# Charge, Contour and Backbone: A Nanobody on a Phosphate-Binding Protein

This case concerns a nanobody docked on the phosphate ABC transporter substrate-binding protein from Alteromonadaceae. Proteins of this family capture phosphate for import into the cell.

The target sequence, which may be one domain of the protein, is: MFLIALVGVGVSVQAQESTPSNPDSLVVVVSTKNAIDTLDKKQLIDIFMGRFKSFPNGDFVTPIDYFAGSPQRKEFYELLVGKSERKINAYWSRLLFSGRATPPEKASSVPDIIQMMREDVNVLAYINASKVTKEMKIVYRFE

The starting nanobody is: QVQLQESGGGLVQPGGSLRLSCAASGTSYIIKNAGWYRQAPGKERELVASITAFGRLNYAESVEGRFTISRDNVKNTLYLQMNSLKPEDTAMYYCRDANTKSWGQGTQVTVSS

Predicted starting complex, target first:
């Protein structure tokens, strides 16, 4: 009669790559000239939903969205807050109408975002990981 | 090197108004993404208002509806119109240009009866 002694695998912190396996997943980026190197999900929610007007270091932020209907915008808000684009549009319509906040600036394309980053060092944008350039750095990766 | 010079601070009674100016000098640089910060004694510096390179305006909740940021590209000057001033608005006010990482030396605003 063999009682299997459970070899207790101690609770260990799994060391895994911080990068998702999908190379075309969305990432959040800033200019390499920006002092911020990382942001967490709560900080991103607070910025993109208009609750905070500055980075954690106190510098003001320029959040960028894609135009409504873009695949990136739909995916981003599903990942960030679990909301459909229609619910995000309704959220911003309410805040804008009441004068409580202004929605993020709109970009039409990745080249547009790149130019915006050159004009404003505090641009905070999201793009597919495959589109990241040497002028930008990743501050957040979606899992 | 861009130099930023604030002016327009002073002593004012509660409910009064002041207009702060921040003039850029020493270069042909035009102010783009810029803002006003304030620091009260013993407190950390806080963002009051900002204007992005694309014209988007942001305000701290404590000043929303009372303060107005604007930019005059001809005069290369950033403004902060402060209405309905309160004692808690008392602080040193600083202009910042984010792209050049430049700060002005500050202008004192004191709201007291």
């Amino acid at each position: 009669m063999f009682l299997i002694a459970l070899v207790g695998v101690g609770v260990s912190v799994q060391a895994q790559e911080s990068t998702p396996s999908n190379p075309d997943s969305l990432v959040v980026v800033v200019s390499t000239k920006n002092a911020i190197d990382t942001l967490d999900k709560k900080q991103l929610i607070d910025i993109f939903m208009g609750r905070f007007k500055s980075f954690p270091n106190g510098d003001f932020v320029t959040p960028i969205d894609y135009f409504a209907g873009s695949p990136q915008r739909k995916e981003f808000y599903e990942l960030l807050v679990g909301k459909s684009e229609r619910k995000i549009n309704a959220y911003w319509s309410r805040l804008l109408f009441s004068g409580r906040a202004t929605p993020p600036e709109k970009a039409s394309s990745v080249p547009d975002i790149i130019q915006m980053m050159r004009e404003d060092v505090n641009v905070l944008a999201y793009i597919n990981a495959s589109k990241v350039t040497k002028e930008m750095k990743i501050v957040y990766r979606f899992e | 090197q861009v130099q930023l010079q604030e002016s327009g601070g002073g002593l004012v009674q509660p409910g009064g108004s002041l207009r702060l100016s921040c003039a850029a000098s020493g270069t042909s640089y035009i102010i783009k993404n810029a803002g006003w910060y304030r620091q009260a004694p013993g407190k950390e510096r806080e963002l009051v208002a900002s204007i992005t390179a694309f014209g988007r305006l942001n305000y701290a909740e404590s000043v929303e509806g009372r303060f107005t940021i604007s930019r005059d590209n001809v005069k290369n000057t950033l403004y902060l119109q402060m209405n309905s001033l309160k004692p808690e608005d008392t602080a040193m006010y600083y202009c910042r240009d984010a792209n050049t990482k430049s700060w002005g030396q500050g202008t004192q605003v004191t709201v007291s009866s």

Residues are counted sequentially along each chain, not by an antibody numbering scheme.

The site poses a mixed chemical problem. Phe60 of the target offers an exposed aromatic surface, while Asp59, Glu105, Glu119 and Asp120 bring negative charge. Between them run loops whose backbone can form hydrogen bonds. A binder must therefore satisfy greasy, charged and polar neighbors within a small area.

The starting nanobody met Phe60 with Asn33, Tyr37, Leu47, Ser50 and Ala98. Its Lys32 formed a salt bridge with Glu119, and its Arg96 formed one with Asp59. In CDR2, Phe54 lay against Thr62, Glu105, Met116, Glu119 and Asp120. Asn99 and Lys101 in CDR3 bonded to target backbone.

All structures and outcomes here are computed: each verdict comes from a model's scoring of a predicted interface, and no experiment has confirmed any of them. Each variant below is compared with the working design, meaning the best one found up to that point.

## G35I

Gly35 sits in CDR1 of the nanobody, where it made only marginal contact with the target's Phe60. The edit replaced glycine, which has no side chain, with the bulky, branched isoleucine.

The variant was expected to be a much weaker binder, so the working design kept Gly35. The model found no reliable placement for Ile35 against the target. A likely reason is size: isoleucine brings bulk to a spot that had held none.

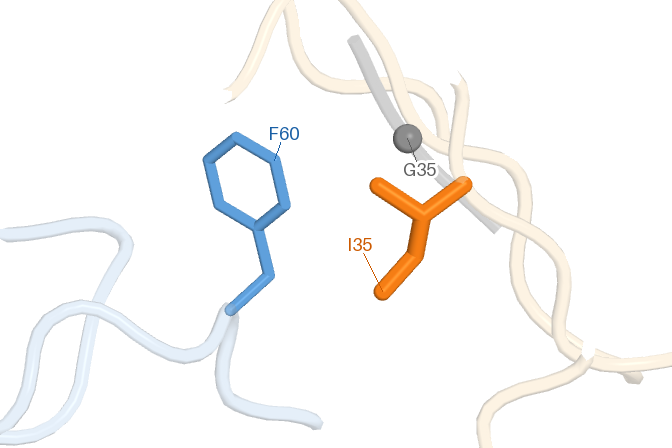
Close-up of G35I beside the target's Phe60, with the old side chain in gray, the new one in orange and the target in blue. Here and below, any dashes link polar atoms that lie close in one sampled model; the description keeps to bonds found in a majority of the models.

## F54R

Phe54, in CDR2, touched Thr62, Glu105, Met116, Glu119 and Asp120 of the target. The edit exchanged its neutral aromatic ring for the long, positively charged side chain of arginine.

The modelled interaction got stronger, and Arg54 entered the working design. The new side chain formed salt bridges with Asp112 and Glu119 while still resting against Met116. Nearby, the binder's Thr52 gained a hydrogen bond to Glu105, and Ala53 lost its packing against Asp120. Opposite charge probably explains much of the gain, since a phenylalanine cannot pair with acids in this way.

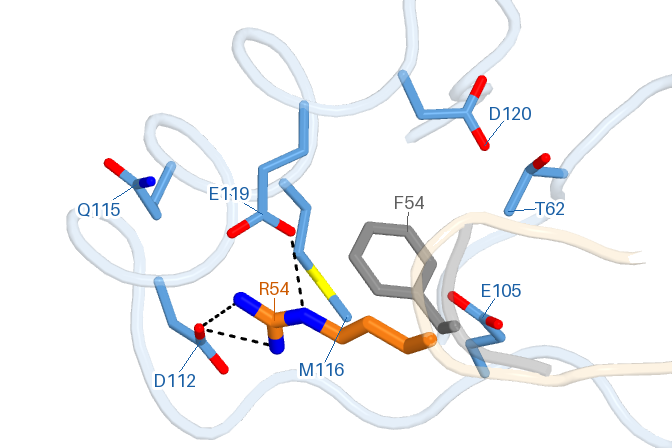
Close-up of F54R among the target's Thr62, Glu105, Asp112, Gln115, Met116, Glu119 and Asp120.

## R54Y + N99L

This variant changed two loops at once. Arg54 held the salt bridges to Asp112 and Glu119, and tyrosine took its place. Asn99, in CDR3, used its side chain to bond to the backbone of Glu119 and Val121 and also lay against Val121; it became leucine.

The pair was predicted to be strongly deleterious, and neither edit was kept. Neither new side chain settled into a dependable position. Tyrosine lacks arginine's charge and leucine cannot form hydrogen bonds through its side chain, so both losses may have contributed. The test cannot divide the blame.

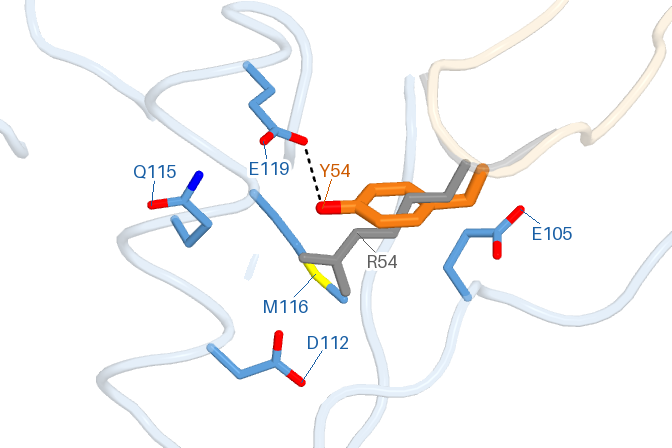
Close-up of R54Y near the target's Glu105, Asp112, Gln115, Met116 and Glu119.

## R54A + R96P

Here two arginines were replaced together. Arg54 in CDR2 paired with Asp112 and Glu119, and Arg96 in CDR3 paired with Asp59. Alanine replaced the first and proline the second.

The modelled interaction became far weaker, and the working design retained both arginines. No trustworthy contacts were modelled for either replacement. Both edits removed a positive charge facing target acids, which is a plausible cause, though their separate effects remain unknown.

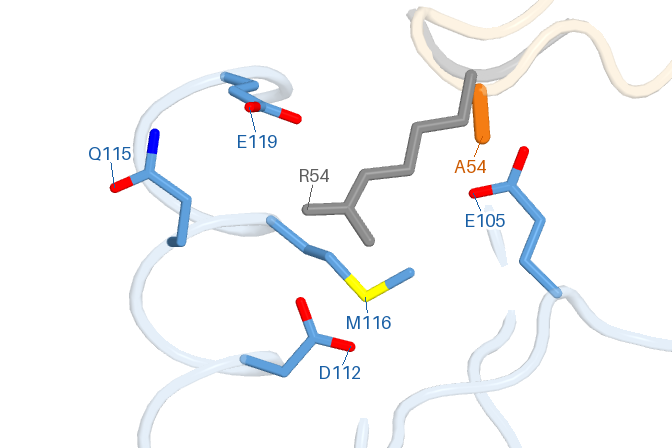
Close-up of R54A, laid onto the earlier design's pose, near the target's Glu105, Asp112, Gln115, Met116 and Glu119.

## N33R + R96K

Asn33, in CDR1, rested against Phe60 and Asp120 and formed a hydrogen bond with Asp120. It became arginine. In CDR3, Arg96, the partner of Asp59, became lysine, which keeps the positive charge on a different side chain.

A much weaker binder was expected, and the working design stayed unchanged. The model was unsure where both new side chains belonged. The added size of arginine at position 33 may have been hard to fit, but the contacts do not show which edit did the harm. Charge alone was evidently not enough to rescue the combination.

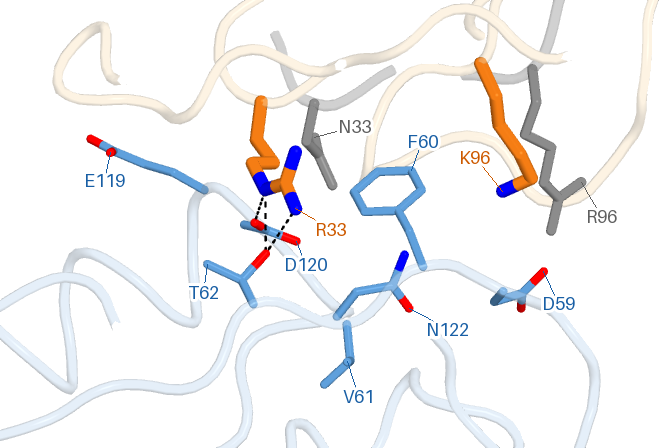
Close-up of N33R near the target's Asp59, Phe60, Val61, Thr62, Glu119, Asp120 and Asn122.

## R56H + Y59W

Both edits fell in CDR2. Arg56 touched Pro63, Thr102 and Glu105, and its side chain bonded to the backbone of Thr102 and Pro103. Histidine, which is shorter, replaced it. Tyr59, which made only slight contact with Lys53, became the larger tryptophan.

Together the edits were predicted to be beneficial, and both were carried forward. His56 kept a hydrogen bond to the backbone of Pro103 and contact with Glu105. Trp59 bonded to the backbone of Gly99, and the binder's Glu64 came to rest against the same glycine. The new contacts around Gly99 may have offset those given up at position 56, but the pair was not tested apart.

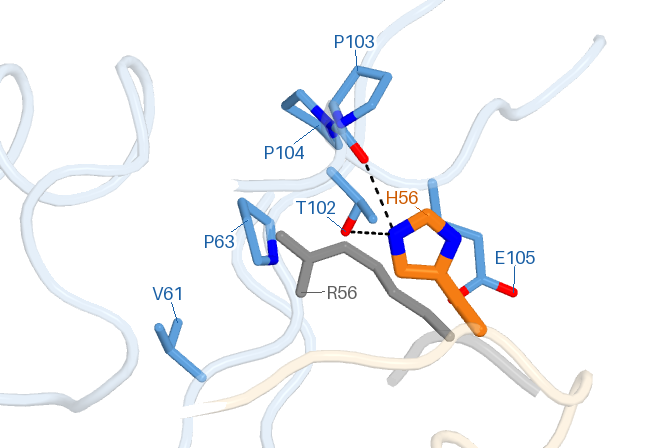
Close-up of R56H near the target's Val61, Pro63, Thr102, Pro103, Pro104 and Glu105.

## W59F + K101Y

Trp59 now held its hydrogen bond to the backbone of Gly99, and phenylalanine replaced it. Lys101, in CDR3, bonded through its side chain to the backbone of Lys33 on the target. Tyrosine took that position.

The variant was expected to be a weaker binder, by a plain rather than a large margin, and Trp59 and Lys101 stayed. Phe59 was left with a faint contact to Lys53. Tyr101 preserved the bond to Lys33 and added contact with Val121. The lost bond at position 59 is a reasonable suspect, because phenylalanine has no polar group on its ring.

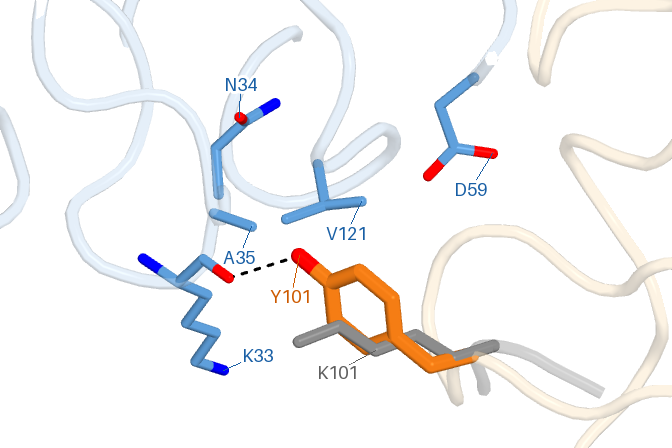
Close-up of K101Y near the target's Lys33, Asn34, Ala35, Asp59 and Val121.

## T52V

Thr52, in CDR2, lay against Thr62 and formed a hydrogen bond with Glu105. Valine has a similar size and shape but a methyl group in place of the hydroxyl.

The modelled interaction weakened greatly, so Thr52 remained. The model gave Val52 no well-defined contacts. With size nearly constant, the likeliest loss is the hydroxyl, leaving a nonpolar side chain beside an acid.

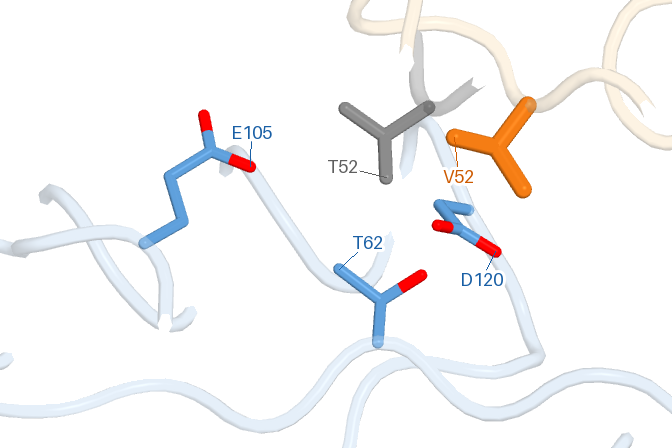
Close-up of T52V near the target's Thr62, Glu105 and Asp120.

## G35S

This edit returned to Gly35 in CDR1, still in only slight contact with Phe60. Serine is small and polar, and adds far less bulk than isoleucine.

It was nevertheless predicted to be strongly deleterious, and glycine was retained. Ser35 did gain contact with Phe60, while the binder's Asn33 and Tyr37 lost theirs. Even a small side chain here may disturb how its neighbors meet the aromatic ring.

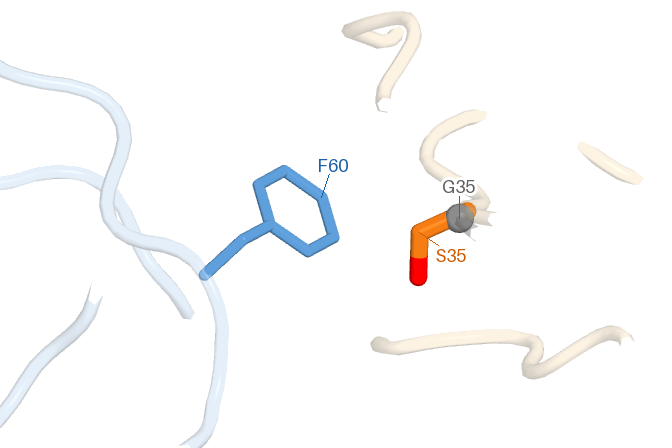
Close-up of G35S beside the target's Phe60.

## R54P + R96L

Again both arginines changed: Arg54, paired with Asp112 and Glu119, became proline, and Arg96, paired with Asp59, became leucine.

The modelled interaction was much weaker, and the working design kept its arginines. Neither substitute found a convincing place in the interface. Two nonpolar side chains had replaced two charged ones, which probably left the target's acids without partners. How much each edit cost is not resolved.

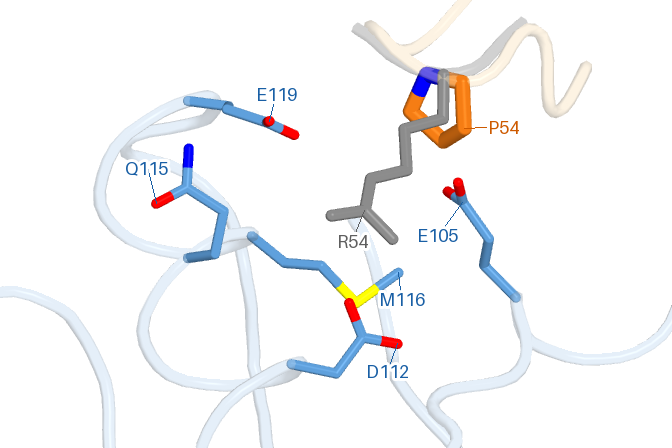
Close-up of R54P, laid onto the earlier design's pose, near the target's Glu105, Asp112, Gln115, Met116 and Glu119.

## H56I + R96M

His56 bonded through its side chain to the backbone of Pro103 and touched Glu105; isoleucine replaced it. Arg96, bound to Asp59, became methionine, a long but uncharged residue.

The variant was expected to bind far less strongly, and neither edit was adopted. The modelled positions of both side chains were too uncertain to interpret. Both edits swapped polar groups for nonpolar ones, a likely source of trouble that cannot be assigned to one position.

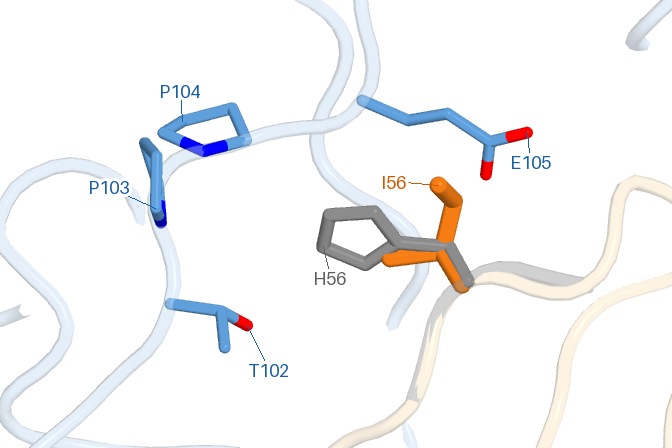
Close-up of H56I, laid onto the earlier design's pose, near the target's Thr102, Pro103, Pro104 and Glu105.

## N33Y + L57K

Asn33 still touched Phe60 and Asp120 and bonded to Asp120. Tyrosine, larger and aromatic, took its place. Leu57, in CDR2, met Thr102 through a hydrogen bond from its own backbone, and lysine replaced it.

The pair was predicted to be highly deleterious, so Asn33 and Leu57 stayed. No firm contacts emerged for either new residue. Tyrosine's bulk or lysine's charge could be responsible, and the contacts do not distinguish them.

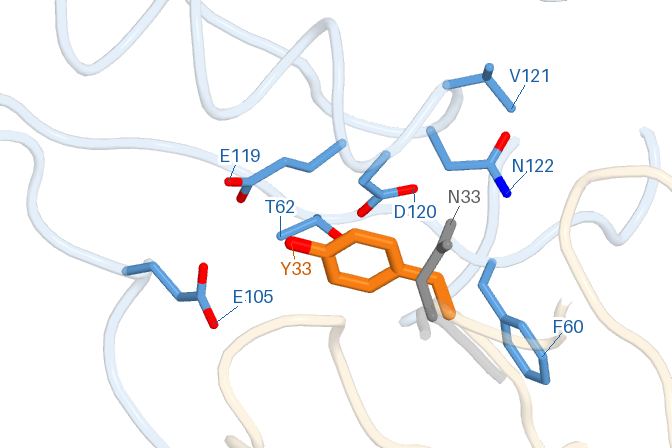
Close-up of N33Y near the target's Phe60, Thr62, Glu105, Glu119, Asp120, Val121 and Asn122.

## S50R + K101G

Ser50, in CDR2, lay against Phe60, and the much larger arginine replaced it. Lys101 in CDR3, bonded to the backbone of Lys33, became glycine and so lost its side chain.

A far weaker interaction was modelled, and both original residues were kept. Arg50 stayed on Phe60 and gained hydrogen bonds to Thr62 and the backbone of Val61, while Gly101 made no steady contact. Asn33 picked up a bond to Asn122 but lost Phe60; His56 lost its bond to Pro103, and Asn58 its contact with Lys53. Arginine's bulk may have displaced these neighbors, although the loss of Lys101 could also have contributed.

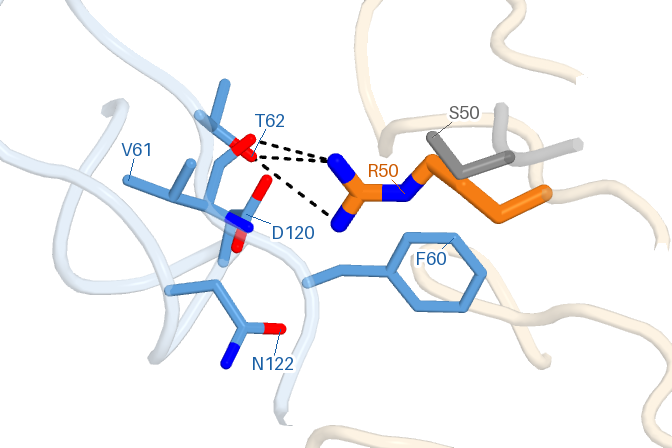
Close-up of S50R near the target's Phe60, Val61, Thr62, Asp120 and Asn122.

## L57I

Leu57 contributed a hydrogen bond from its backbone to Thr102. Isoleucine has the same number of carbons, branched differently.

The edit was predicted to be neutral, and the working design kept leucine. Ile57 made the same backbone bond. That fits a position where the main chain, rather than the side chain, meets the target.

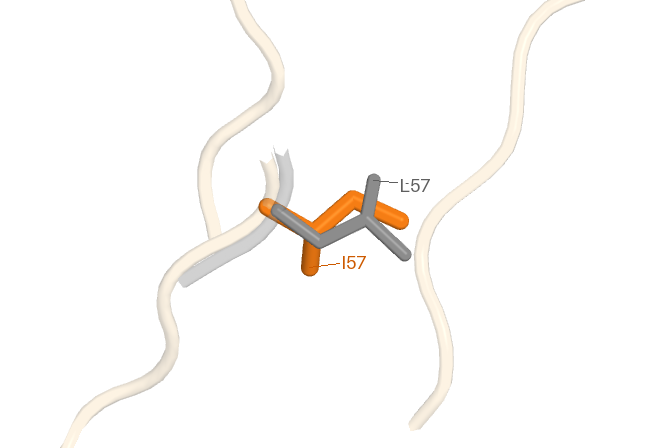
Close-up of L57I, where no target residue lies near enough to be drawn.

## R54V

Arg54 was tested alone this time. Its salt bridges to Asp112 and Glu119 and its contact with Met116 were set against valine, a short nonpolar side chain.

The variant was expected to be a much weaker binder, and Arg54 remained. Val54 had no clear modelled position. Since no other edit was present, the result ties the drop to this position, most likely through the lost charge and reach.

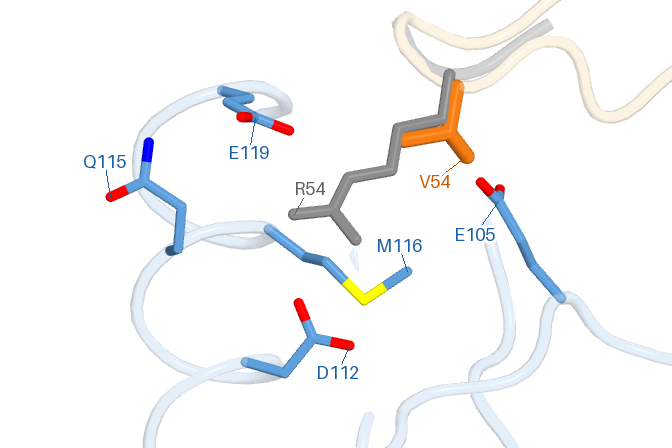
Close-up of R54V, laid onto the earlier design's pose, near the target's Glu105, Asp112, Gln115, Met116 and Glu119.

## T52S

Thr52 still touched Thr62 and bonded to Glu105. Serine keeps the hydroxyl but drops the methyl group.

The modelled interaction got stronger, and Ser52 joined the working design. It retained both contacts, and the neighboring Ala53 now touched Asp120 and bonded to it through its backbone. The smaller side chain may have let this stretch of CDR2 settle closer to the target.

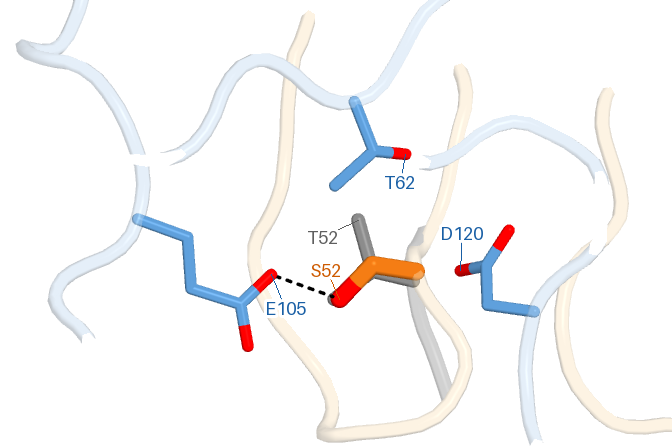
Close-up of T52S near the target's Thr62, Glu105 and Asp120.

## A53S + L57I

Ala53, in CDR2, touched Glu119 and Asp120 and gave Asp120 a backbone hydrogen bond. Serine added a hydroxyl there. Leu57, with its backbone bond to Thr102, became isoleucine in the same variant.

The combination was predicted to be beneficial, and both edits were carried forward. Ser53 kept the backbone bond to Asp120 and added one from its side chain. Ile57 preserved the bond to Thr102. Asn33 switched its hydrogen bond from Asp120 to Asn122, and Ser52 lost contact with Thr62. Because L57I alone had been neutral in an earlier background, the new hydroxyl is the likelier source of the gain, though A53S was never tested alone.

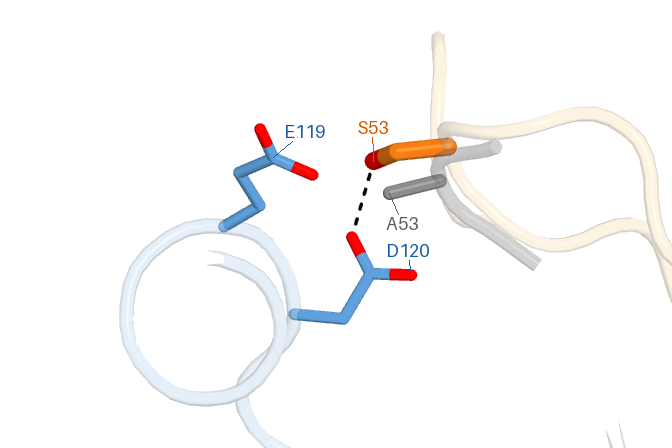
Close-up of A53S near the target's Glu119 and Asp120.

## The best design

The working design at this point was the best overall. It combined T52S, A53S, F54R, R56H, L57I and Y59W, all in CDR2, and was predicted to bind far more strongly than the starting nanobody. Its sequence is: QVQLQESGGGLVQPGGSLRLSCAASGTSYIIKNAGWYRQAPGKERELVASISSRGHINWAESVEGRFTISRDNVKNTLYLQMNSLKPEDTAMYYCRDANTKSWGQGTQVTVSS

Its modelled interface kept the Phe60 contacts and the salt bridges of Arg54 and Arg96. It also showed a salt bridge between the binder's Glu61 and the target's Arg100. Trp59 no longer had a listed contact, so its role in the finished design is uncertain.

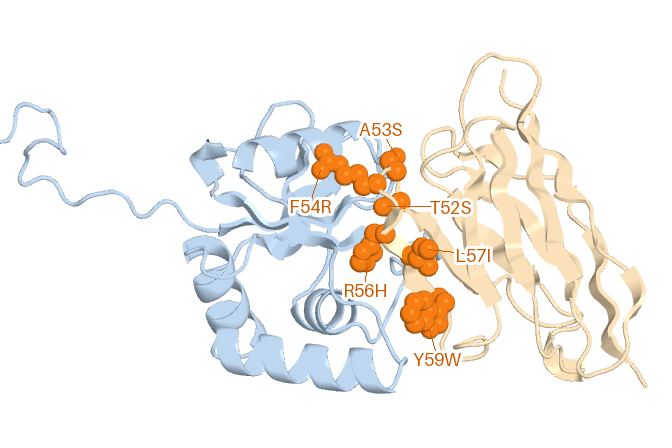
The whole final complex, with the target in pale blue, the binder in pale orange and the side chains that differ from the start as orange spheres.

## What this target wants from a binder

The predictions favor a long, positive side chain at position 54, facing Asp112 and Glu119. Arginine outranked phenylalanine there, and valine alone was costly. Tyrosine, alanine and proline also fared badly, though always alongside another edit.

Next to it, position 52 favors a small side chain with a hydroxyl near Glu105: serine ranked above threonine, and valine fell far below it. Serine at position 53 looks promising beside Asp120, with the caution that it arrived with L57I. At position 57 the backbone bond to Thr102 appears to matter most. Leucine and isoleucine were interchangeable when compared directly, and lysine was tried only in a poor pair.

Position 35 favors glycine, since both serine and isoleucine were predicted to be very harmful. Around Phe60, the modelled contacts support keeping Asn33, Tyr37, Leu47, Ser50 and Ala98. Larger residues at 33 and 50 appeared only in losing pairs, so the warning against bulk there is tentative.

Arg96 is a sensible residue to keep opposite Asp59, yet every replacement was tested with a second edit, and its own importance remains open. The same doubt covers Asn99 and Lys101, whose side chains bond to target backbone. Histidine at 56 and tryptophan at 59 were favored as a pair, without showing which mattered more.

Overall, the predictions favor matching the acids with positive charge or small hydroxyls, preserving the polar bonds to loop backbone, and leaving room around Phe60. They argue against nonpolar replacements at 52 and 54, and against any side chain at 35.